Interviewer: The target is a carboxymuconolactone decarboxylase family protein: MNPKQRISYFPLDGMDAEMRKEMERCQREGTPRPESSAVRAHVPGAFWAFANSWRDIFKNGVCDHAIKELCRLYVSRSVQCDYCGNQRSIKAAGAGLIEDDVKDLLDFEKSTRYSERQKAALAYAEAITWRLATDDAFWERMHRHFSEPELVELGCFIALTTGQQSWLRLLNIEHHQVLAGTSASMAPGFESADSLRQSKSSSGYWAKQGAKKEKDAA

The starting minibinder is: VEELLASLRRQKRIVAERPVTRRERREMLADLRDYMQYLSDNVEELSDAEYRELKKLAHEVFAAL

Predicted complex (target, then binder):
Amino acid sequence: MNPKQRISYFPLDGMDAEMRKEMERCQREGTPRPESSAVRAHVPGAFWAFANSWRDIFKNGVCDHAIKELCRLYVSRSVQCDYCGNQRSIKAAGAGLIEDDVKDLLDFEKSTRYSERQKAALAYAEAITWRLATDDAFWERMHRHFSEPELVELGCFIALTTGQQSWLRLLNIEHHQVLAGTSASMAPGFESADSLRQSKSSSGYWAKQGAKKEKDAA
Amino acid sequence: VEELLASLRRQKRIVAERPVTRRERREMLADLRDYMQYLSDNVEELSDAEYRELKKLAHEVFAAL
């Protein structure tokens, strides 16, 4: 028996104007994912806390976005959030991250696919997600590959996505683009609002939003 | 190494047979953290095959909990 989604989507017409604008951006850009954003929207403070953090330390920032995407995917494999793990970043793909690179995430230290800088980032993600003890050698490695601002940003980002994914995995949220048969291995920016509207399963919320948007525009 | 492999293989069999109790689940999660610590501390001492198999088993047990 497939488990049901545990928290409903907050209705778009119950959101204030700024939250509705952010939801439209999520649908257009695909990150943060519209499905989880609609769940967070039950609490505006939670909605904005995540949206602002995601903008500032994942989408933007001083540390390589592709490294943050690798760490995000490591977390997804480690905490077993399929919804989270089905997502890909187009910005990371543009920087050369391919699906073959994702195959080695769990045994990254022995892989020939990752640079020493990428392995250091994954070791950092592993230490955070599994609450491992660290020592002087660990931190010499971290500082050899990353500046202190980069370590702060990367650490905050890994903690953020670990906490979010640990929560989201409980909710049985379906990835709209995966269910529509569109590629979930690439960033959502390749897909239109129309493609999202045509999606079948728990996506009735998105279909209603698209129809309402068309009426409003007319 | 062999003792850790044996322990993880046993845990994998247990979780494949039936759901574990809440107490068993907590104990297995604590063990998994210790196994991940061992793997992190011993990357250079483990052969590639040993490391990959232990990592695989640990994640398989976790996924079943």

All structures and binding outcomes here are computed predictions, not measurements.

Should I prioritize Phe62 to Leu when choosing which binders to make?

Designer: No particular reason; predicted binding is about unchanged. In the binder's third helix, leucine keeps phenylalanine's contacts with target Gln80 and Trp130 and adds Ser78, so the ring seems dispensable. The starting design stays.

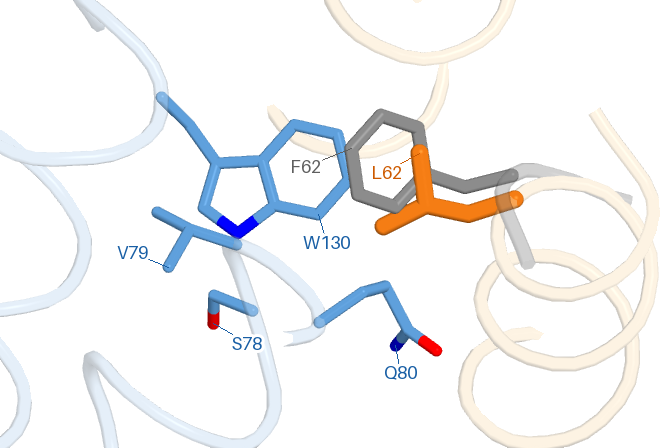
Phe62 to Leu, with the old side chain gray, the new one orange, and target Ser78, Gln80 and Trp130 blue. In every panel, a dashed line is a polar contact in that particular model; the description keeps to bonds found in a majority of the models.

Interviewer: What do Val43 to Ile and Asp48 to Leu together do to the strength of the complex?

Designer: They are predicted to weaken it. Val43, in the second helix, touches target Glu109 and Lys110, while Asp48, in the third, forms a salt bridge with that lysine. Losing the charge may hurt, but the variant has no reliable pose and neither replacement is isolated.

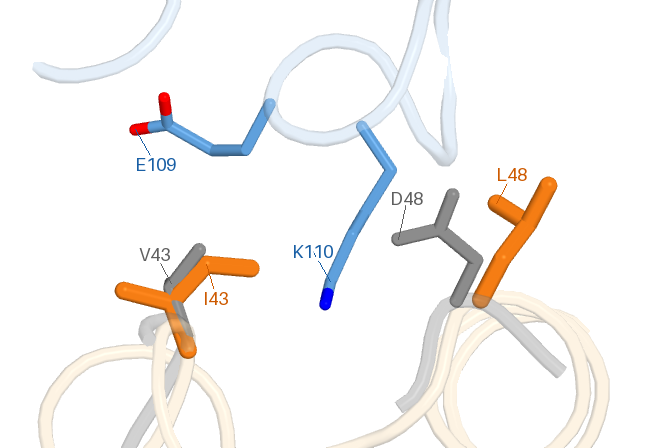
Val43 to Ile and Asp48 to Leu, beside target Glu109 and Lys110.

Interviewer: Can a variant with Gln37 to Phe and Val43 to Lys out-bind the best design so far?

Designer: No, it falls far short in the prediction. Phenylalanine cannot make Gln37's hydrogen bond from the second helix to target Ala133's backbone, and lysine might repel target Lys110. Without a dependable pose, both explanations are tentative.

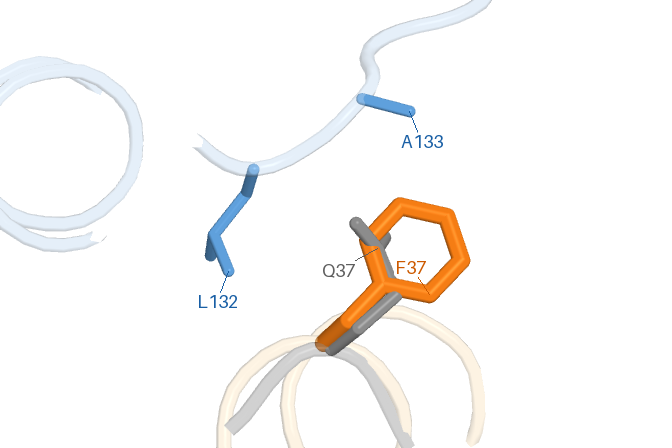
Gln37 to Phe near target Leu132 and Ala133, with the variant overlaid on the earlier pose.

Interviewer: Will Met36 to Trp let the binder engage the target more strongly?

Designer: No, less strongly, as modelled. This second-helix methionine rests against target Glu126 and Trp130. A bulky, rigid ring may not fit where a flexible chain does, though the variant's placement is uncertain.

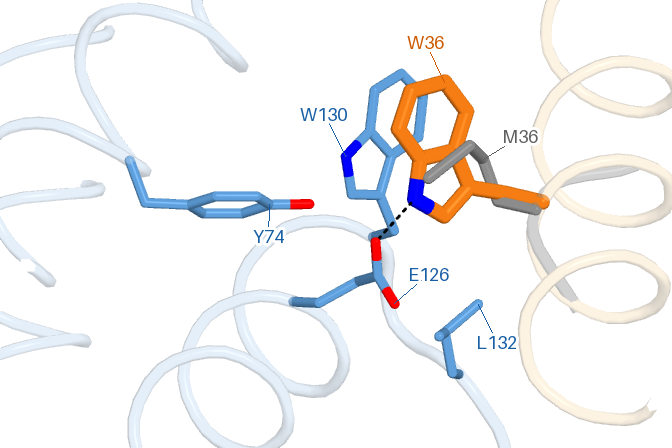
Met36 to Trp, with target Tyr74, Glu126, Trp130 and Leu132.

Interviewer: Is binding preserved, improved or reduced following Ala63 to Leu?

Designer: Predicted binding is reduced. Ala63, in the third helix, only grazes target Gln80. Leucine might crowd that edge, but there is no trustworthy pose to show it.

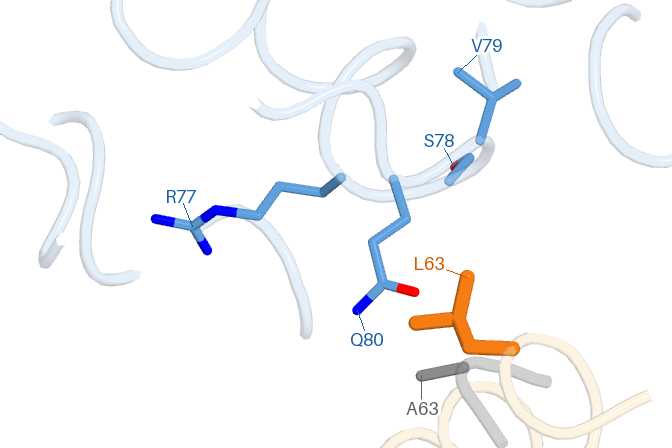
Ala63 to Leu, beside target Arg77 through Gln80.

Interviewer: How would you describe the impact of Ala58 to Ile with Phe62 to Leu?

Designer: Positive, according to the prediction. In the third helix, Ala58 has no stable target contact, whereas isoleucine reaches target Trp130. Leu62 retains contact with target Gln80 and Trp130. Since Leu62 alone is neutral, the added hydrophobic packing at 58 probably supplies the gain, perhaps in concert with it. Both replacements carry forward.

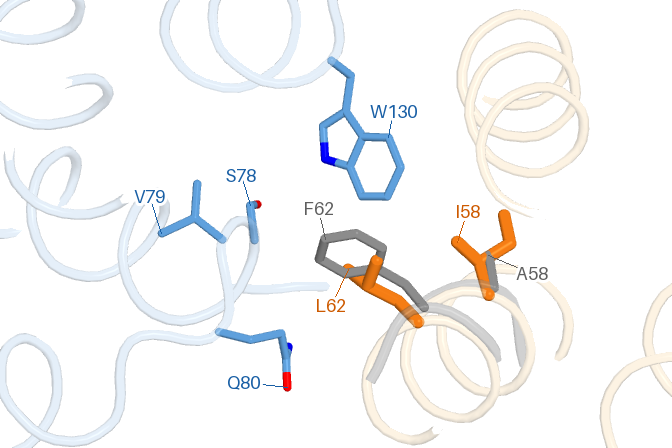
Ala58 to Ile and Phe62 to Leu, with target Ser78, Gln80 and Trp130.

Interviewer: Should I prioritize Ile58 to Val?

Designer: No particular reason; computed binding is about the same. Valine still touches target Trp130, so a smaller branched side chain appears sufficient. Ile58 stays.

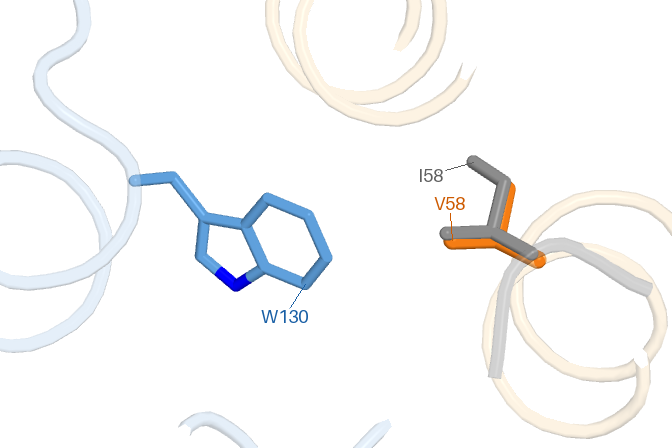
Ile58 to Val, beside target Trp130.

Interviewer: What do Tyr51 to Arg and Leu62 to Ile together do to the strength of the complex?

Designer: They are predicted to weaken it greatly. Both positions lie in the binder's third helix. Losing tyrosine's packing against target Asp107, Glu109 and Lys110 may matter, as may altered branching beside target Gln80 and Trp130, but there is no reliable pose and the two effects cannot be separated.

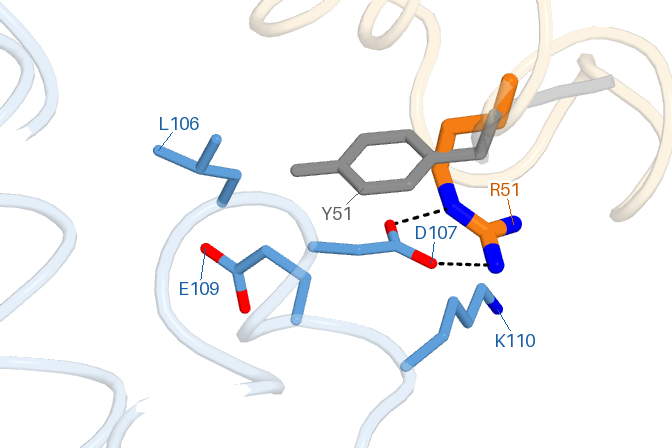
Tyr51 to Arg, with target Leu106, Asp107, Glu109 and Lys110.

Interviewer: Can the Val1 to Met variant out-bind the best design so far?

Designer: No, it is predicted to roughly tie. At the binder's N-terminal tip, neither residue makes lasting contact with the target. Val1 stays.

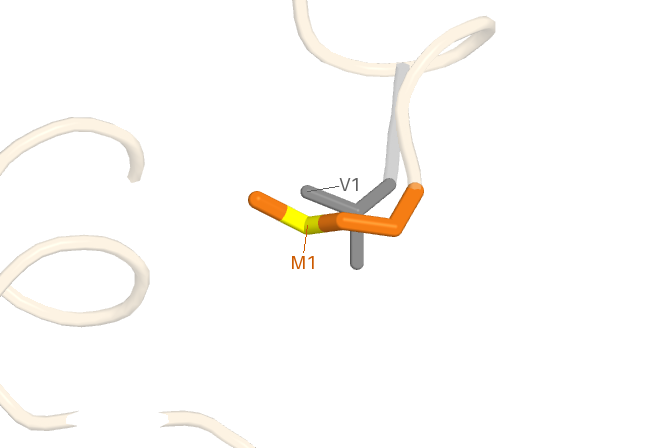
Val1 to Met, with no target residue close enough to draw.

Interviewer: Will His59 to Phe let the binder engage the target more strongly?

Designer: Yes, it is predicted to. Histidine in this third-helix position touches only target Leu106, while phenylalanine also reaches Tyr74, Arg77 and Trp130. A larger, nonpolar ring probably suits this largely hydrophobic patch. Binder Met36 also gains contact with target Leu132. Phe59 is kept.

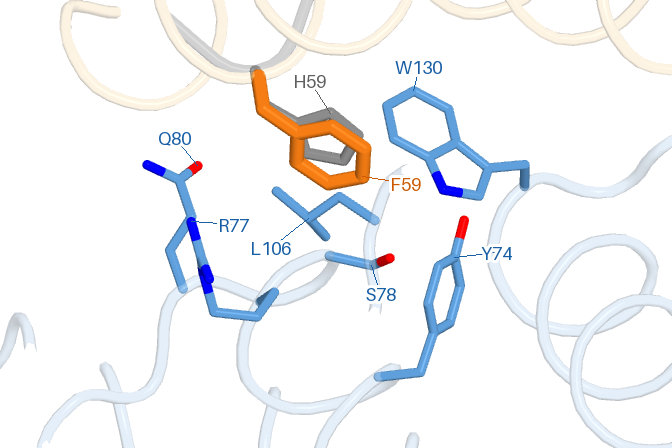
His59 to Phe, among target Tyr74, Arg77, Leu106 and Trp130.

Interviewer: Is binding preserved, improved or reduced following Tyr51 to Asn?

Designer: Greatly reduced in the model. From the third helix, tyrosine spans target Asp107, Glu109 and Lys110, but asparagine reaches only Lys110. Other contacts go too, including binder Leu46's backbone hydrogen bond to target Lys110, suggesting that the ring helps seat the wider interface.

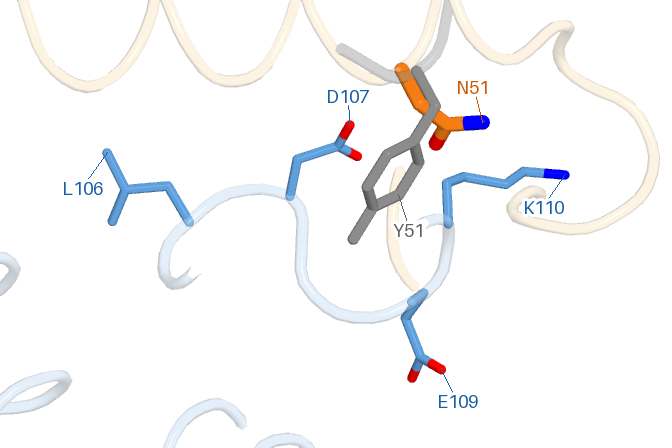
Tyr51 to Asn, with target Asp107, Glu109 and Lys110.

Interviewer: How would you describe the impact of Leu39 to Thr on binding?

Designer: Positive, as computed, and Thr39 carries forward. Neither residue at this second-helix position steadily touches the target, so direct contacts don't explain it. Binder Tyr51 gains a hydrogen bond to target Glu109's backbone, and binder Lys55 now touches target Asp107, possibly through a small shift between the helices.

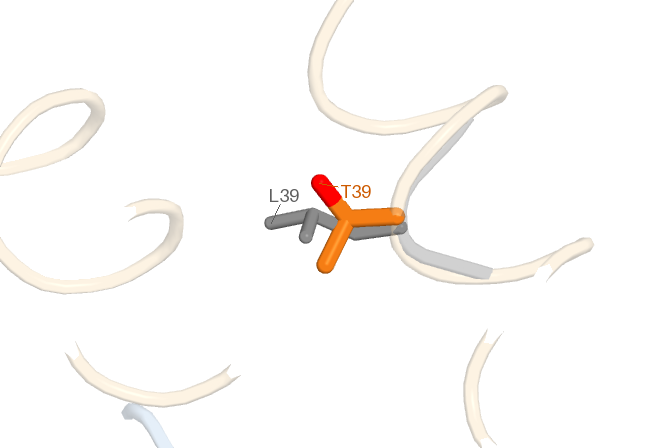
Leu39 to Thr, with no target residue close enough to draw.

Interviewer: Should I prioritize Lys55 to Val?

Designer: No, deprioritize it; predicted binding falls sharply. Lys55, in the third helix, forms a salt bridge with target Glu126, hydrogen-bonds to target Leu106's backbone and lies against Leu106 and Asp107. Valine keeps none of this, presumably for lack of reach and charge. Binder Arg33 also loses its hydrogen bond to target Arg131's backbone.

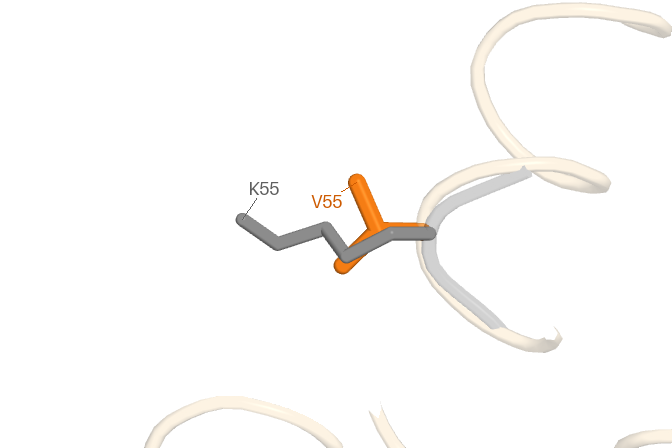
Lys55 to Val, with the old binder overlaid on the new pose and no target residue close enough to draw.

Interviewer: What does Phe59 to Gln do to the strength of the complex?

Designer: It is expected to weaken it. Glutamine hydrogen-bonds to target Arg77's backbone and still touches Leu106, but loses Tyr74 and Trp130. The new bond apparently cannot replace the ring's packing.

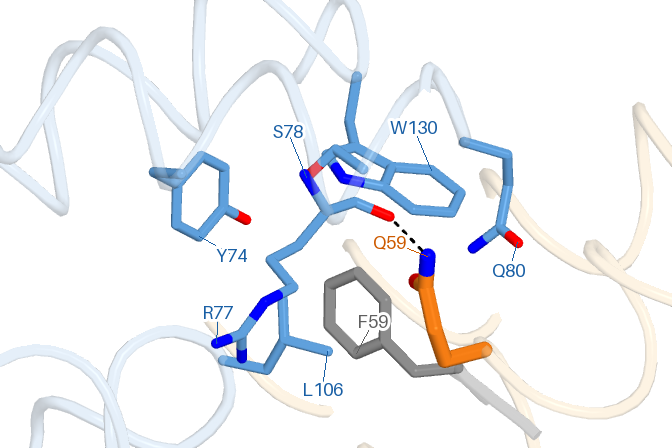
Phe59 to Gln, among target Tyr74, Arg77, Leu106 and Trp130.

Interviewer: Can the Gln37 to Trp variant out-bind the best design so far?

Designer: No, it is predicted to fall far short. Tryptophan still touches target Leu132 and Ala133 but loses the hydrogen bond to Ala133's backbone. Binder Ser40 gains a hydrogen bond to target Glu126, while binder Asp41 approaches target Asp135. The lost bond and the like charges may both contribute.

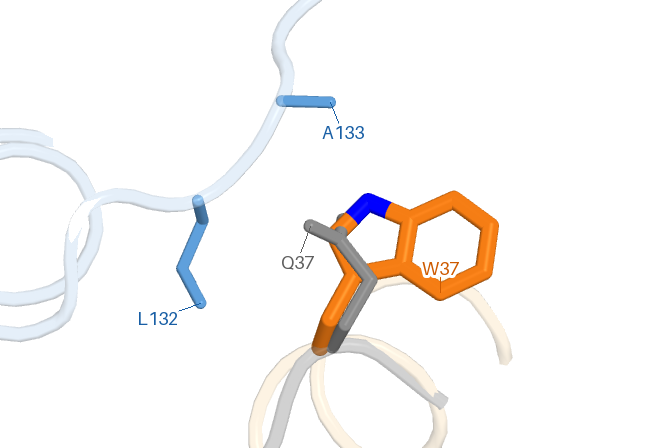
Gln37 to Trp, beside target Leu132 and Ala133.

Interviewer: Will Arg25 to Lys with Tyr51 to Glu let the binder engage the target more strongly?

Designer: No, far less strongly, as modelled. Lysine preserves the second helix's positive charge near target Arg169, while glutamate swaps the ring for a negative charge near target Asp107 and Glu109. That could repel them, but the pose is uncertain and neither replacement is isolated.

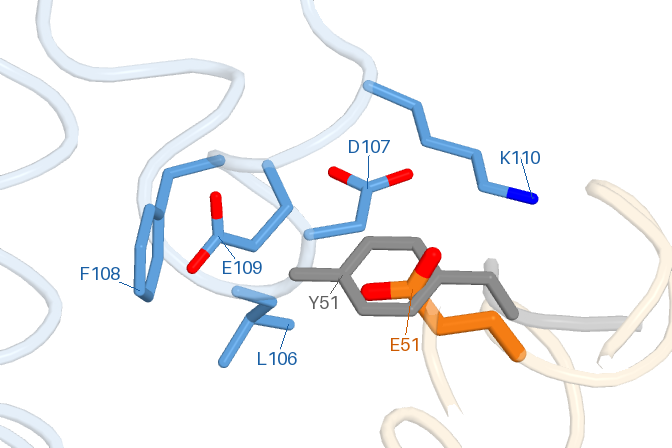
Tyr51 to Glu, with target Leu106 through Lys110.

Interviewer: Which design comes out best?

Designer: The one with Thr39, Ile58, Phe59 and Leu62, predicted to bind far better than the start: VEELLASLRRQKRIVAERPVTRRERREMLADLRDYMQYTSDNVEELSDAEYRELKKLIFEVLAAL

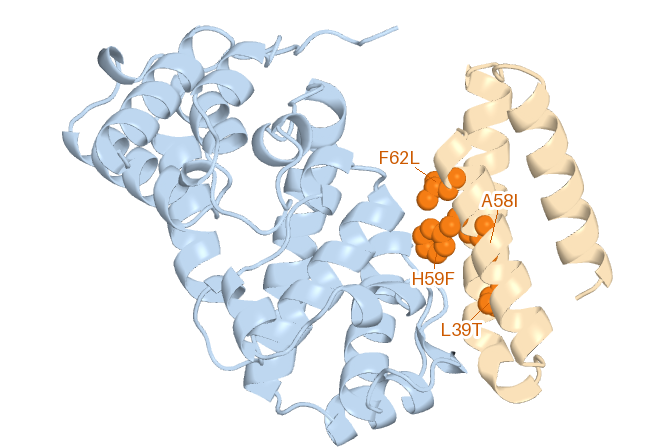
The final complex, with the target pale blue, the binder pale orange and the changed side chains as orange spheres.

Interviewer: What does this target want from a binder?

Designer: The predictions favor hydrophobic side chains around target Trp130: binder Met36, isoleucine or valine at 58, Phe59, and leucine or phenylalanine at 62. They favor binder Tyr51 across target Asp107, Glu109 and Lys110, binder Lys55 reaching target Glu126, and binder Gln37 bonding to target Ala133's backbone, with Thr39 apparently helping indirectly. They disfavor extra bulk at binder positions 36, 37 and 63, losing the rings at 51 or 59, and giving up the long, charged side chain at 55.